Engineer: A tyrosine sits beside a run of basic residues on one strand of my target, an Arm DNA-binding domain-containing protein from Bacteroidales. I have a 92-residue helical minibinder for it.

Target: MSTTISVVCCKCKVLKNNEFHLILRICKGGKRKYESIGISILPSLWDIKQNKPTRKCPNKEYIERLIAEKVKVYTDKVIEFKSQEKNLQQLL

Starting binder: MSESENEEENLKLMEESLEEMFDDMIDNARNAKSPEELEEVEHSVENFMRQMINDTDDEEDKKILRAILRRLEKRFKPVVEEVRKELERRQS

In silico complex, binder last:
Amino acid sequence: MSTTISVVCCKCKVLKNNEFHLILRICKGGKRKYESIGISILPSLWDIKQNKPTRKCPNKEYIERLIAEKVKVYTDKVIEFKSQEKNLQQLL
Amino acid sequence: MSESENEEENLKLMEESLEEMFDDMIDNARNAKSPEELEEVEHSVENFMRQMINDTDDEEDKKILRAILRRLEKRFKPVVEEVRKELERRQS
Repeated sequence: MSTTISVVCCKCKVLKNNEFHLILRICKGGKRKYESIGISILPSLWDIKQNKPTRKCPNKEYIERLIAEKVKVYTDKVIEFKSQEKNLQQLL
Repeated sequence: MSESENEEENLKLMEESLEEMFDDMIDNARNAKSPEELEEVEHSVENFMRQMINDTDDEEDKKILRAILRRLEKRFKPVVEEVRKELERRQS
């Protein structure tokens, strides 16, 4: 268990429209790193407990895909490292 | 609620969430085990601040966010310098 990736809703509302910034949280080795996902969402369209858009969100599928793409960058790095380790074991 | 009161409330929510994230980033700095790791923490914080500004469309909102982030950065930088001196002393 080395890297956990989740989405958090930053309660930093954009002043004119009261939206929350969506932030990617990366937990590795007990450290928490943060990256902006690049979008914001109205609080009523985000399910904080399930960490995903609500059913009422008009762009739900697009937002979920964007989040998945950002998460995939980190999960691919983990998979790539494990594949490299497996190749080394085959040589030994 | 007037636009001015709504802006002030949003600002407080934004600062509260960002403060929690900066507390985590300060903890990352305090737990850094090498100057290289500390520099990575610094770079991560600078990148996060830049992302938050870039992901905010309204220019007045950006101005407010910059002020909040600079205030939080003033808490972060002294910790980094304290840790840097300690790490350099251990390596000498």

Analyst: That tyrosine is target Y34. Every structure and effect we discuss comes from computational prediction, without measurement. Mutations are always in the binder, and the residues they contact are the target's. Each variant builds on, and is compared with, the current lead.

Engineer: In helix 1, D24 salt-bridges target R32 and hydrogen-bonds Y34, while N28 touches K31 and bonds to R32's backbone. Is D24I with N28G worth synthesizing for tighter binding?

Analyst: No, predicted binding is far worse, with no reliable pose. Both polar side chains are gone, probably releasing this basic strand.

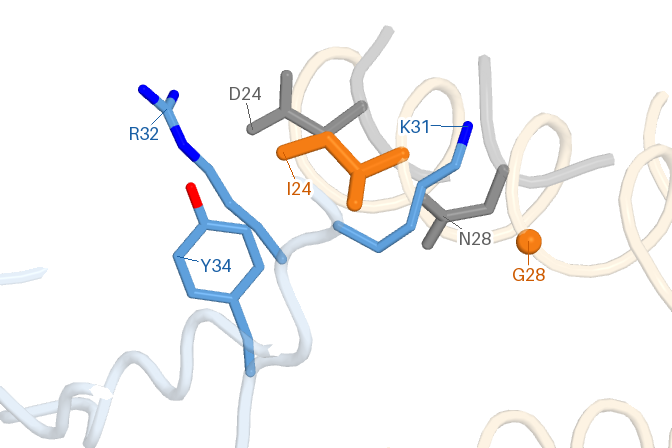
D24I and N28G near target K31, R32 and Y34, with old side chains gray, new ones orange and target residues blue. The close-ups each come from a single predicted structure, whose polar contacts are dashed; the discussion ignores those that don't recur across predictions.

Engineer: M21 in helix 1 rests on target C10, I23 and Y34; D55 in helix 2 hydrogen-bonds S36 and touches G38. Is M21E with D55G a gain, loss or neutral?

Analyst: A large predicted loss, without a convincing placement. Charge on a hydrophobic patch could be responsible, as could glycine in a helix.

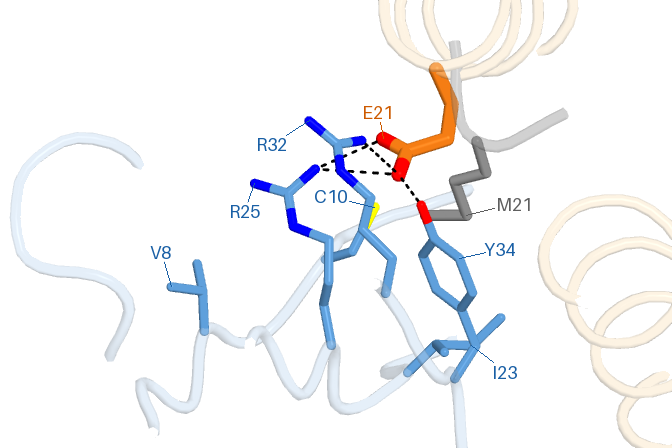
M21E near target C10, I23 and Y34.

Engineer: F48 in helix 2 covers target I23 and Y34, while L11 has no lasting contact. How do L11V, F48K and D55E affect the bound state?

Analyst: It is predicted to be strongly destabilised, leaving the pose uncertain. I suspect the lost aromatic packing, though three mutations are confounded.

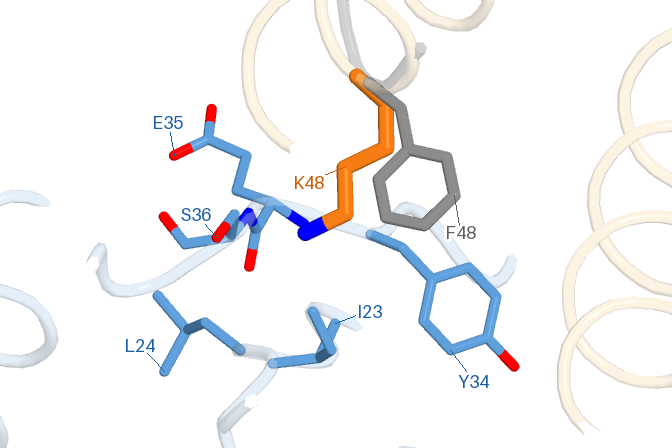
F48K overlaid on the earlier pose, near target I23 and Y34.

Engineer: Is M21I alone, at that C10, I23 and Y34 patch, worth making?

Analyst: No, it is expected to bind worse. The pose moves and isoleucine keeps only Y34, suggesting that methionine's flexible reach matters.

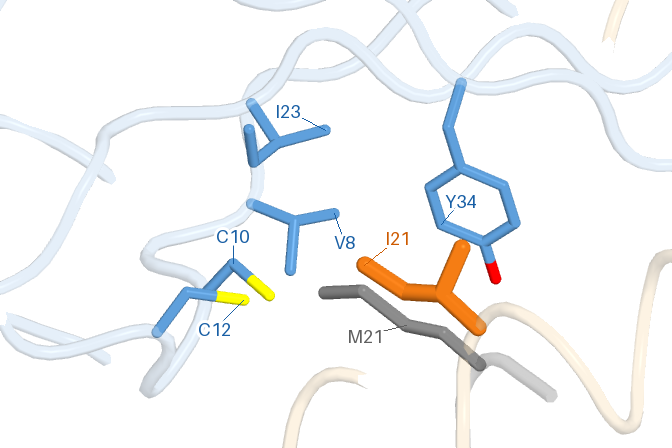
M21I near target C10, I23 and Y34.

Engineer: D61 in helix 3 touches target V14 and L15, bonding to L15's backbone; N6 and L11 lack stable contacts. How would you label N6S, L11I and D61Y together?

Analyst: Predicted neutral, so the lead stays. In a shifted pose, Y61 lies against K13 and L15, and binder M52 reaches C12, perhaps offsetting the lost hydrogen bond.

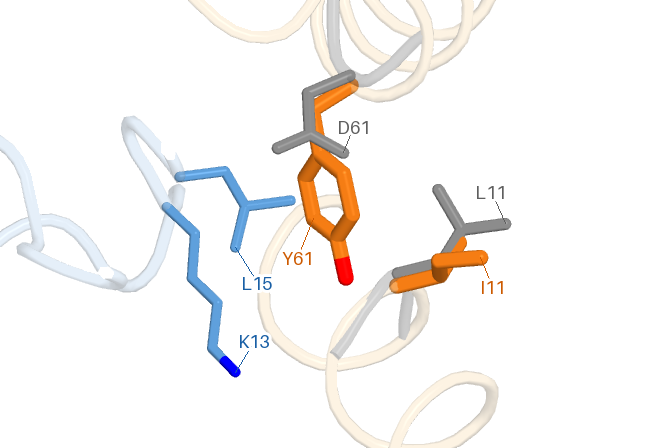
D61Y and L11I near target K13 and L15, with the old binder overlaid on the new pose.

Engineer: In helix 1, M14 contacts target C12, and S17 grazes C10 and K11. What do M14I and S17D, plus D61L, do to the complex?

Analyst: They greatly destabilise it in the prediction. No dependable pose remains to show which mutation is responsible.

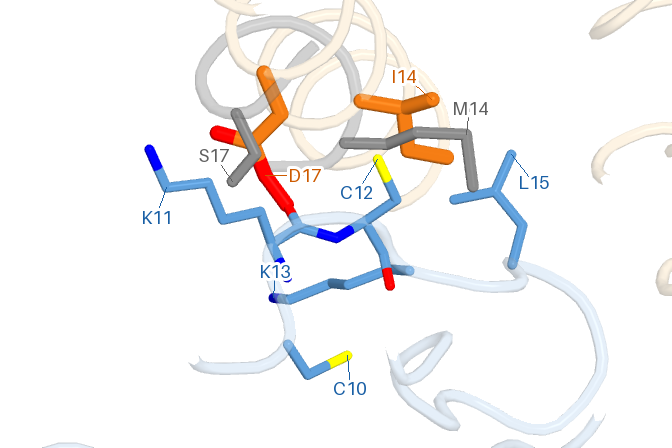
M14I and S17D near target C10, K11 and C12.

Engineer: L18 in helix 1 touches target C10, and E37 in helix 2 salt-bridges K31. Should I synthesize L18M with E37Q?

Analyst: No, predicted binding weakens. M18 meets C12 instead, and Q37 only brushes K31. Losing the charge pair may contribute.

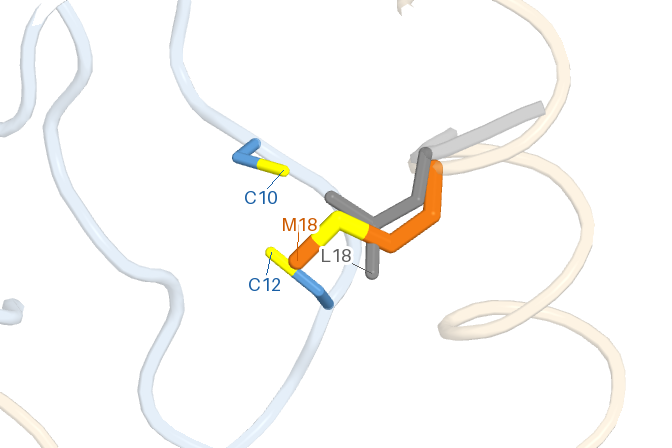
L18M near target C10 and C12.

Engineer: What label does M21S with E37Q get, altering the hydrophobic and K31 contacts?

Analyst: A large predicted loss, with no trustworthy pose. Serine is probably too small and polar for the patch, though E37Q may also hurt.

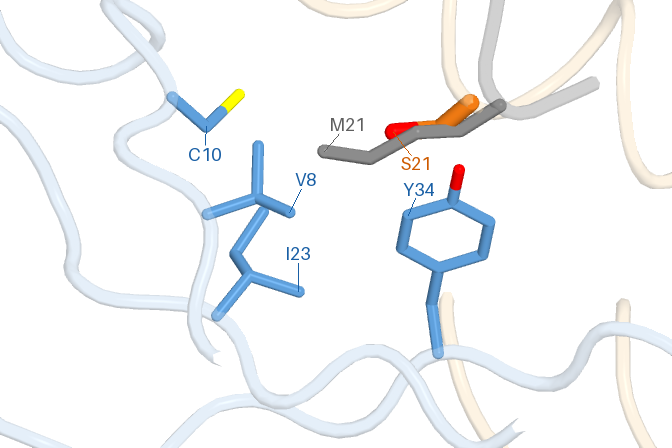
M21S near target C10, I23 and Y34.

Engineer: How does the bound state respond to M14F with D55S, at the C12 and S36 contacts?

Analyst: It is modelled as destabilised. F14 spreads across C10, C12 and H21, but S55 keeps only G38. The missing S36 hydrogen bond may outweigh the added packing.

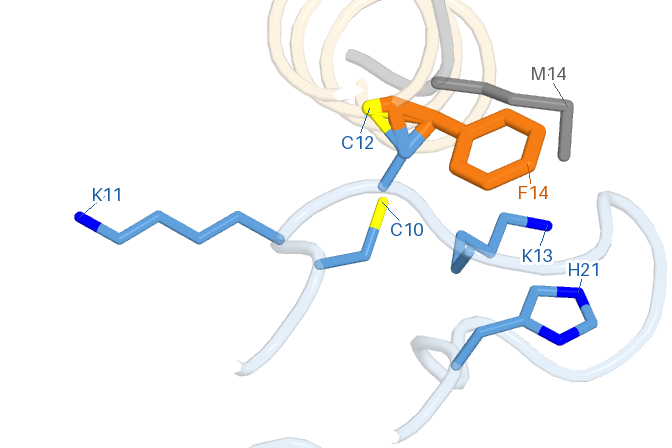
M14F near target C10, C12 and H21.

Engineer: Is D24Y alone, facing R32 and Y34, worth making?

Analyst: No, predicted binding is much worse, and the pose is unresolved. Tyrosine could be too bulky, and it cannot form the salt bridge.

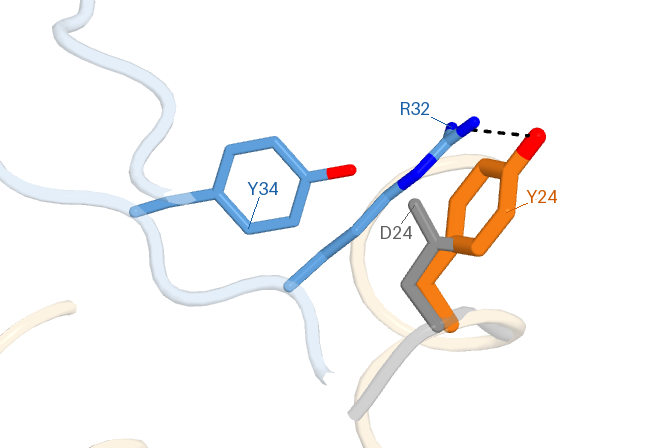
D24Y near target R32 and Y34.

Engineer: And D24A at the same contacts: gain, loss or neutral?

Analyst: A large predicted loss, again without a credible pose. Small and large replacements both fail, which points to the carboxylate itself.

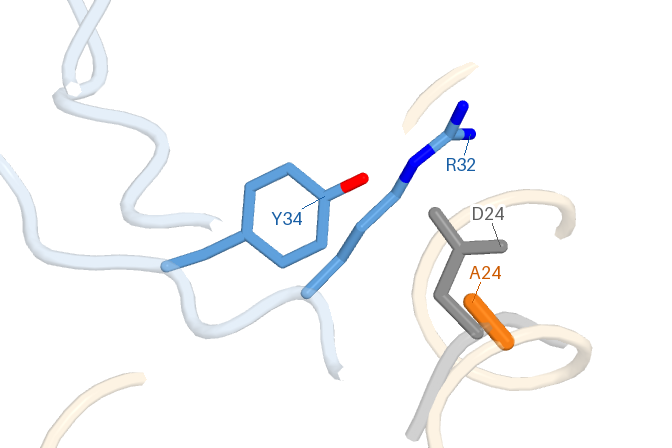
D24A overlaid on the earlier pose, near target R32 and Y34.

Engineer: L11 in helix 1 has no persistent partner. How does L11A affect the bound state?

Analyst: It is predicted to be stabilised, and this becomes the current lead. A11 merely grazes target V14, so contacts don't explain the improvement.

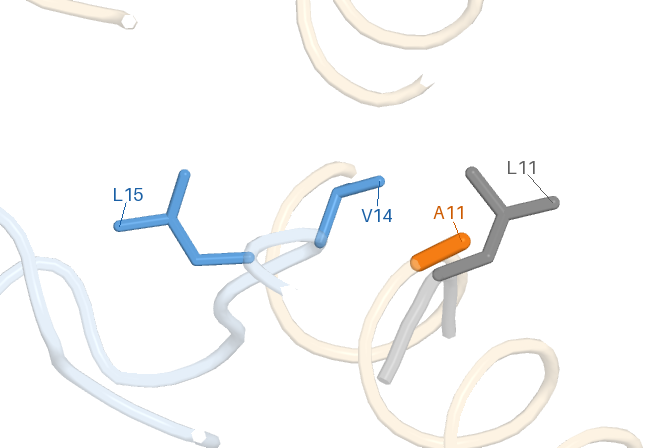
L11A near target V14 and L15.

Engineer: Now N10 in helix 1 bonds to target K13's backbone, M14 touches C12 and V14, and S44 in helix 2 skims K33. Is N10G, M14L and S44G worth synthesizing?

Analyst: No, it is expected to bind worse. L14 touches C12 and makes a backbone bond with K11, but G10 loses its hydrogen bond and G44 its contact. Two glycines may also loosen the helices.

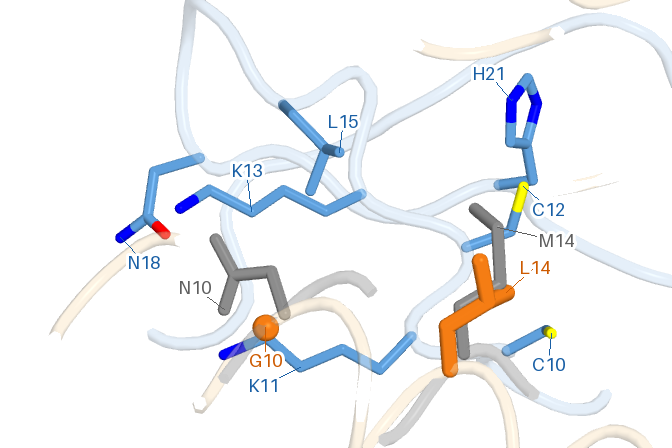
M14L and N10G near target K11, C12 and K13.

Engineer: M25 in helix 1 leans on target Y34, and N28 holds K31 and R32's backbone. Your label for M25W with N28D?

Analyst: A large predicted loss. W25 still touches Y34, D28 adds a salt bridge to R32, and binder D24 gains one to R25. However, D24, M52 and D55 lose packing on target Y34, I23 and G38 respectively, possibly because tryptophan crowds the interface.

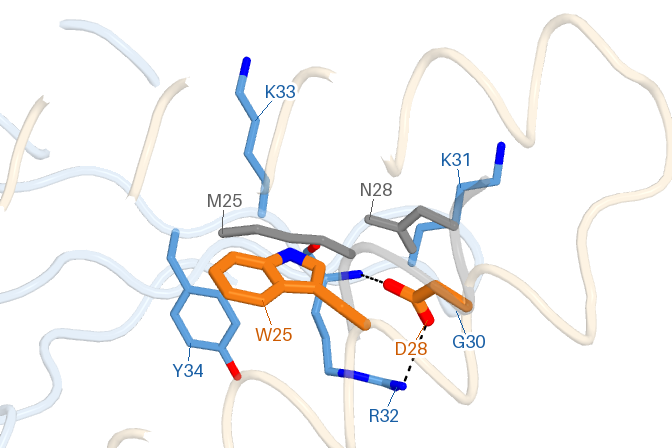
N28D and M25W near target K31, R32 and Y34.

Engineer: What about the bound state with M14L and N28D, at the C12 and R32 contacts?

Analyst: It is stabilised in the prediction, and both mutations enter the current lead. L14 nestles against C12 and L15, while D28 salt-bridges R32. Binder D24 adds an R25 salt bridge, and N10 bonds to L15's backbone as D61 lets go. Acid plausibly suits this basic strand, though neither mutation is isolated. Their earlier companions now look likelier causes of those losses.

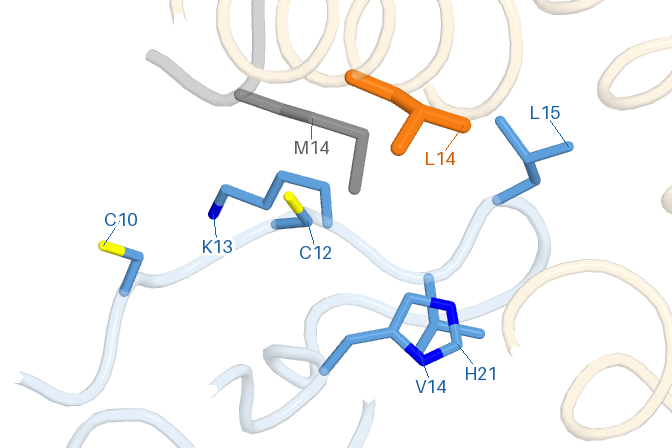
M14L near target C12, V14 and L15.

Engineer: E7 in helix 1 brushes target L15 and K16, D55 hydrogen-bonds S36 and G38's backbone, and A67 in helix 3 has no regular contact. Is E7R, D55H and A67R worth making?

Analyst: Yes, likely, since predicted binding improves; all three join the current lead. H55 keeps both bonds and adds packing on S36, although binder D58 loses its K16 salt bridge. Neither arginine adds contacts, so histidine is a plausible but unproven cause.

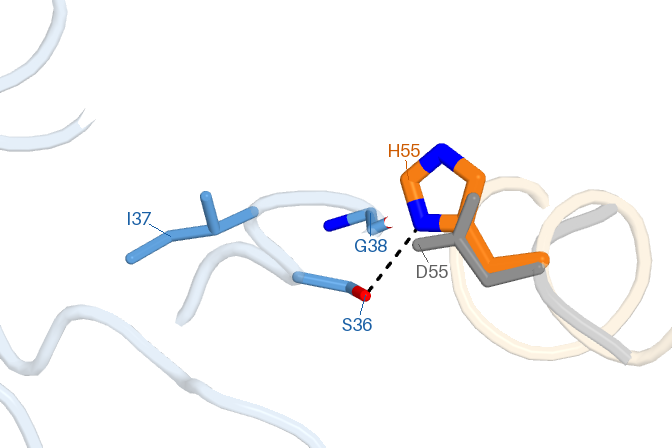
D55H near target S36, I37 and G38, with the old binder overlaid on the new pose.

Engineer: R7 grazes that same loop, and I64 in helix 3 rests on target L15. Gain, loss or neutral for R7P with I64K?

Analyst: A predicted loss. The pose shifts, both positions disengage, and binder N10 releases K13 and L15, despite new contacts to C10, I23 and H21. Proline may distort the helix, and lysine poorly suits a leucine partner.

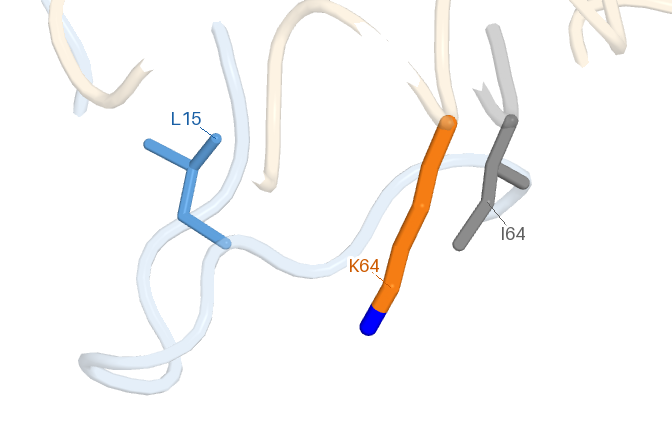
I64K near target L15.

Engineer: Which design is best overall?

Analyst: The one carrying E7R, L11A, M14L, N28D, D55H and A67R. Its modelled interface is confident, and it is predicted to bind far better than the start.

Final binder: MSESENREENAKLLEESLEEMFDDMIDDARNAKSPEELEEVEHSVENFMRQMINHTDDEEDKKILRRILRRLEKRFKPVVEEVRKELERRQS

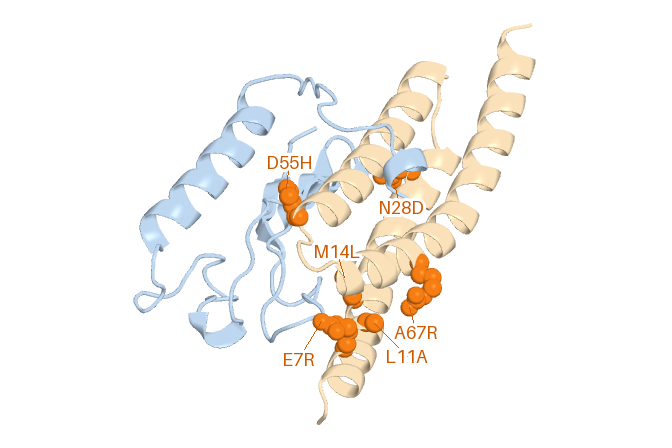
The final complex, with the target pale blue, the binder pale orange and mutated side chains as orange spheres.

Engineer: What does this target want from a binder?

Analyst: The predictions favor acids facing its R25, K31 and R32: binder D24 most clearly, supported by D28 and E37. They favor hydrophobic cover around target Y34 from M21, M25 and F48, and on target L15 from L14 and I64. Position 55 appears to need a hydrogen bond to S36, N10 holds the loop backbone, and alanine suits position 11. Avoid removing the acid at 24 or shortening methionine 21. On weaker evidence from combined mutations, avoid charges at hydrophobic contacts, tryptophan at 25, and glycine or proline in the helices.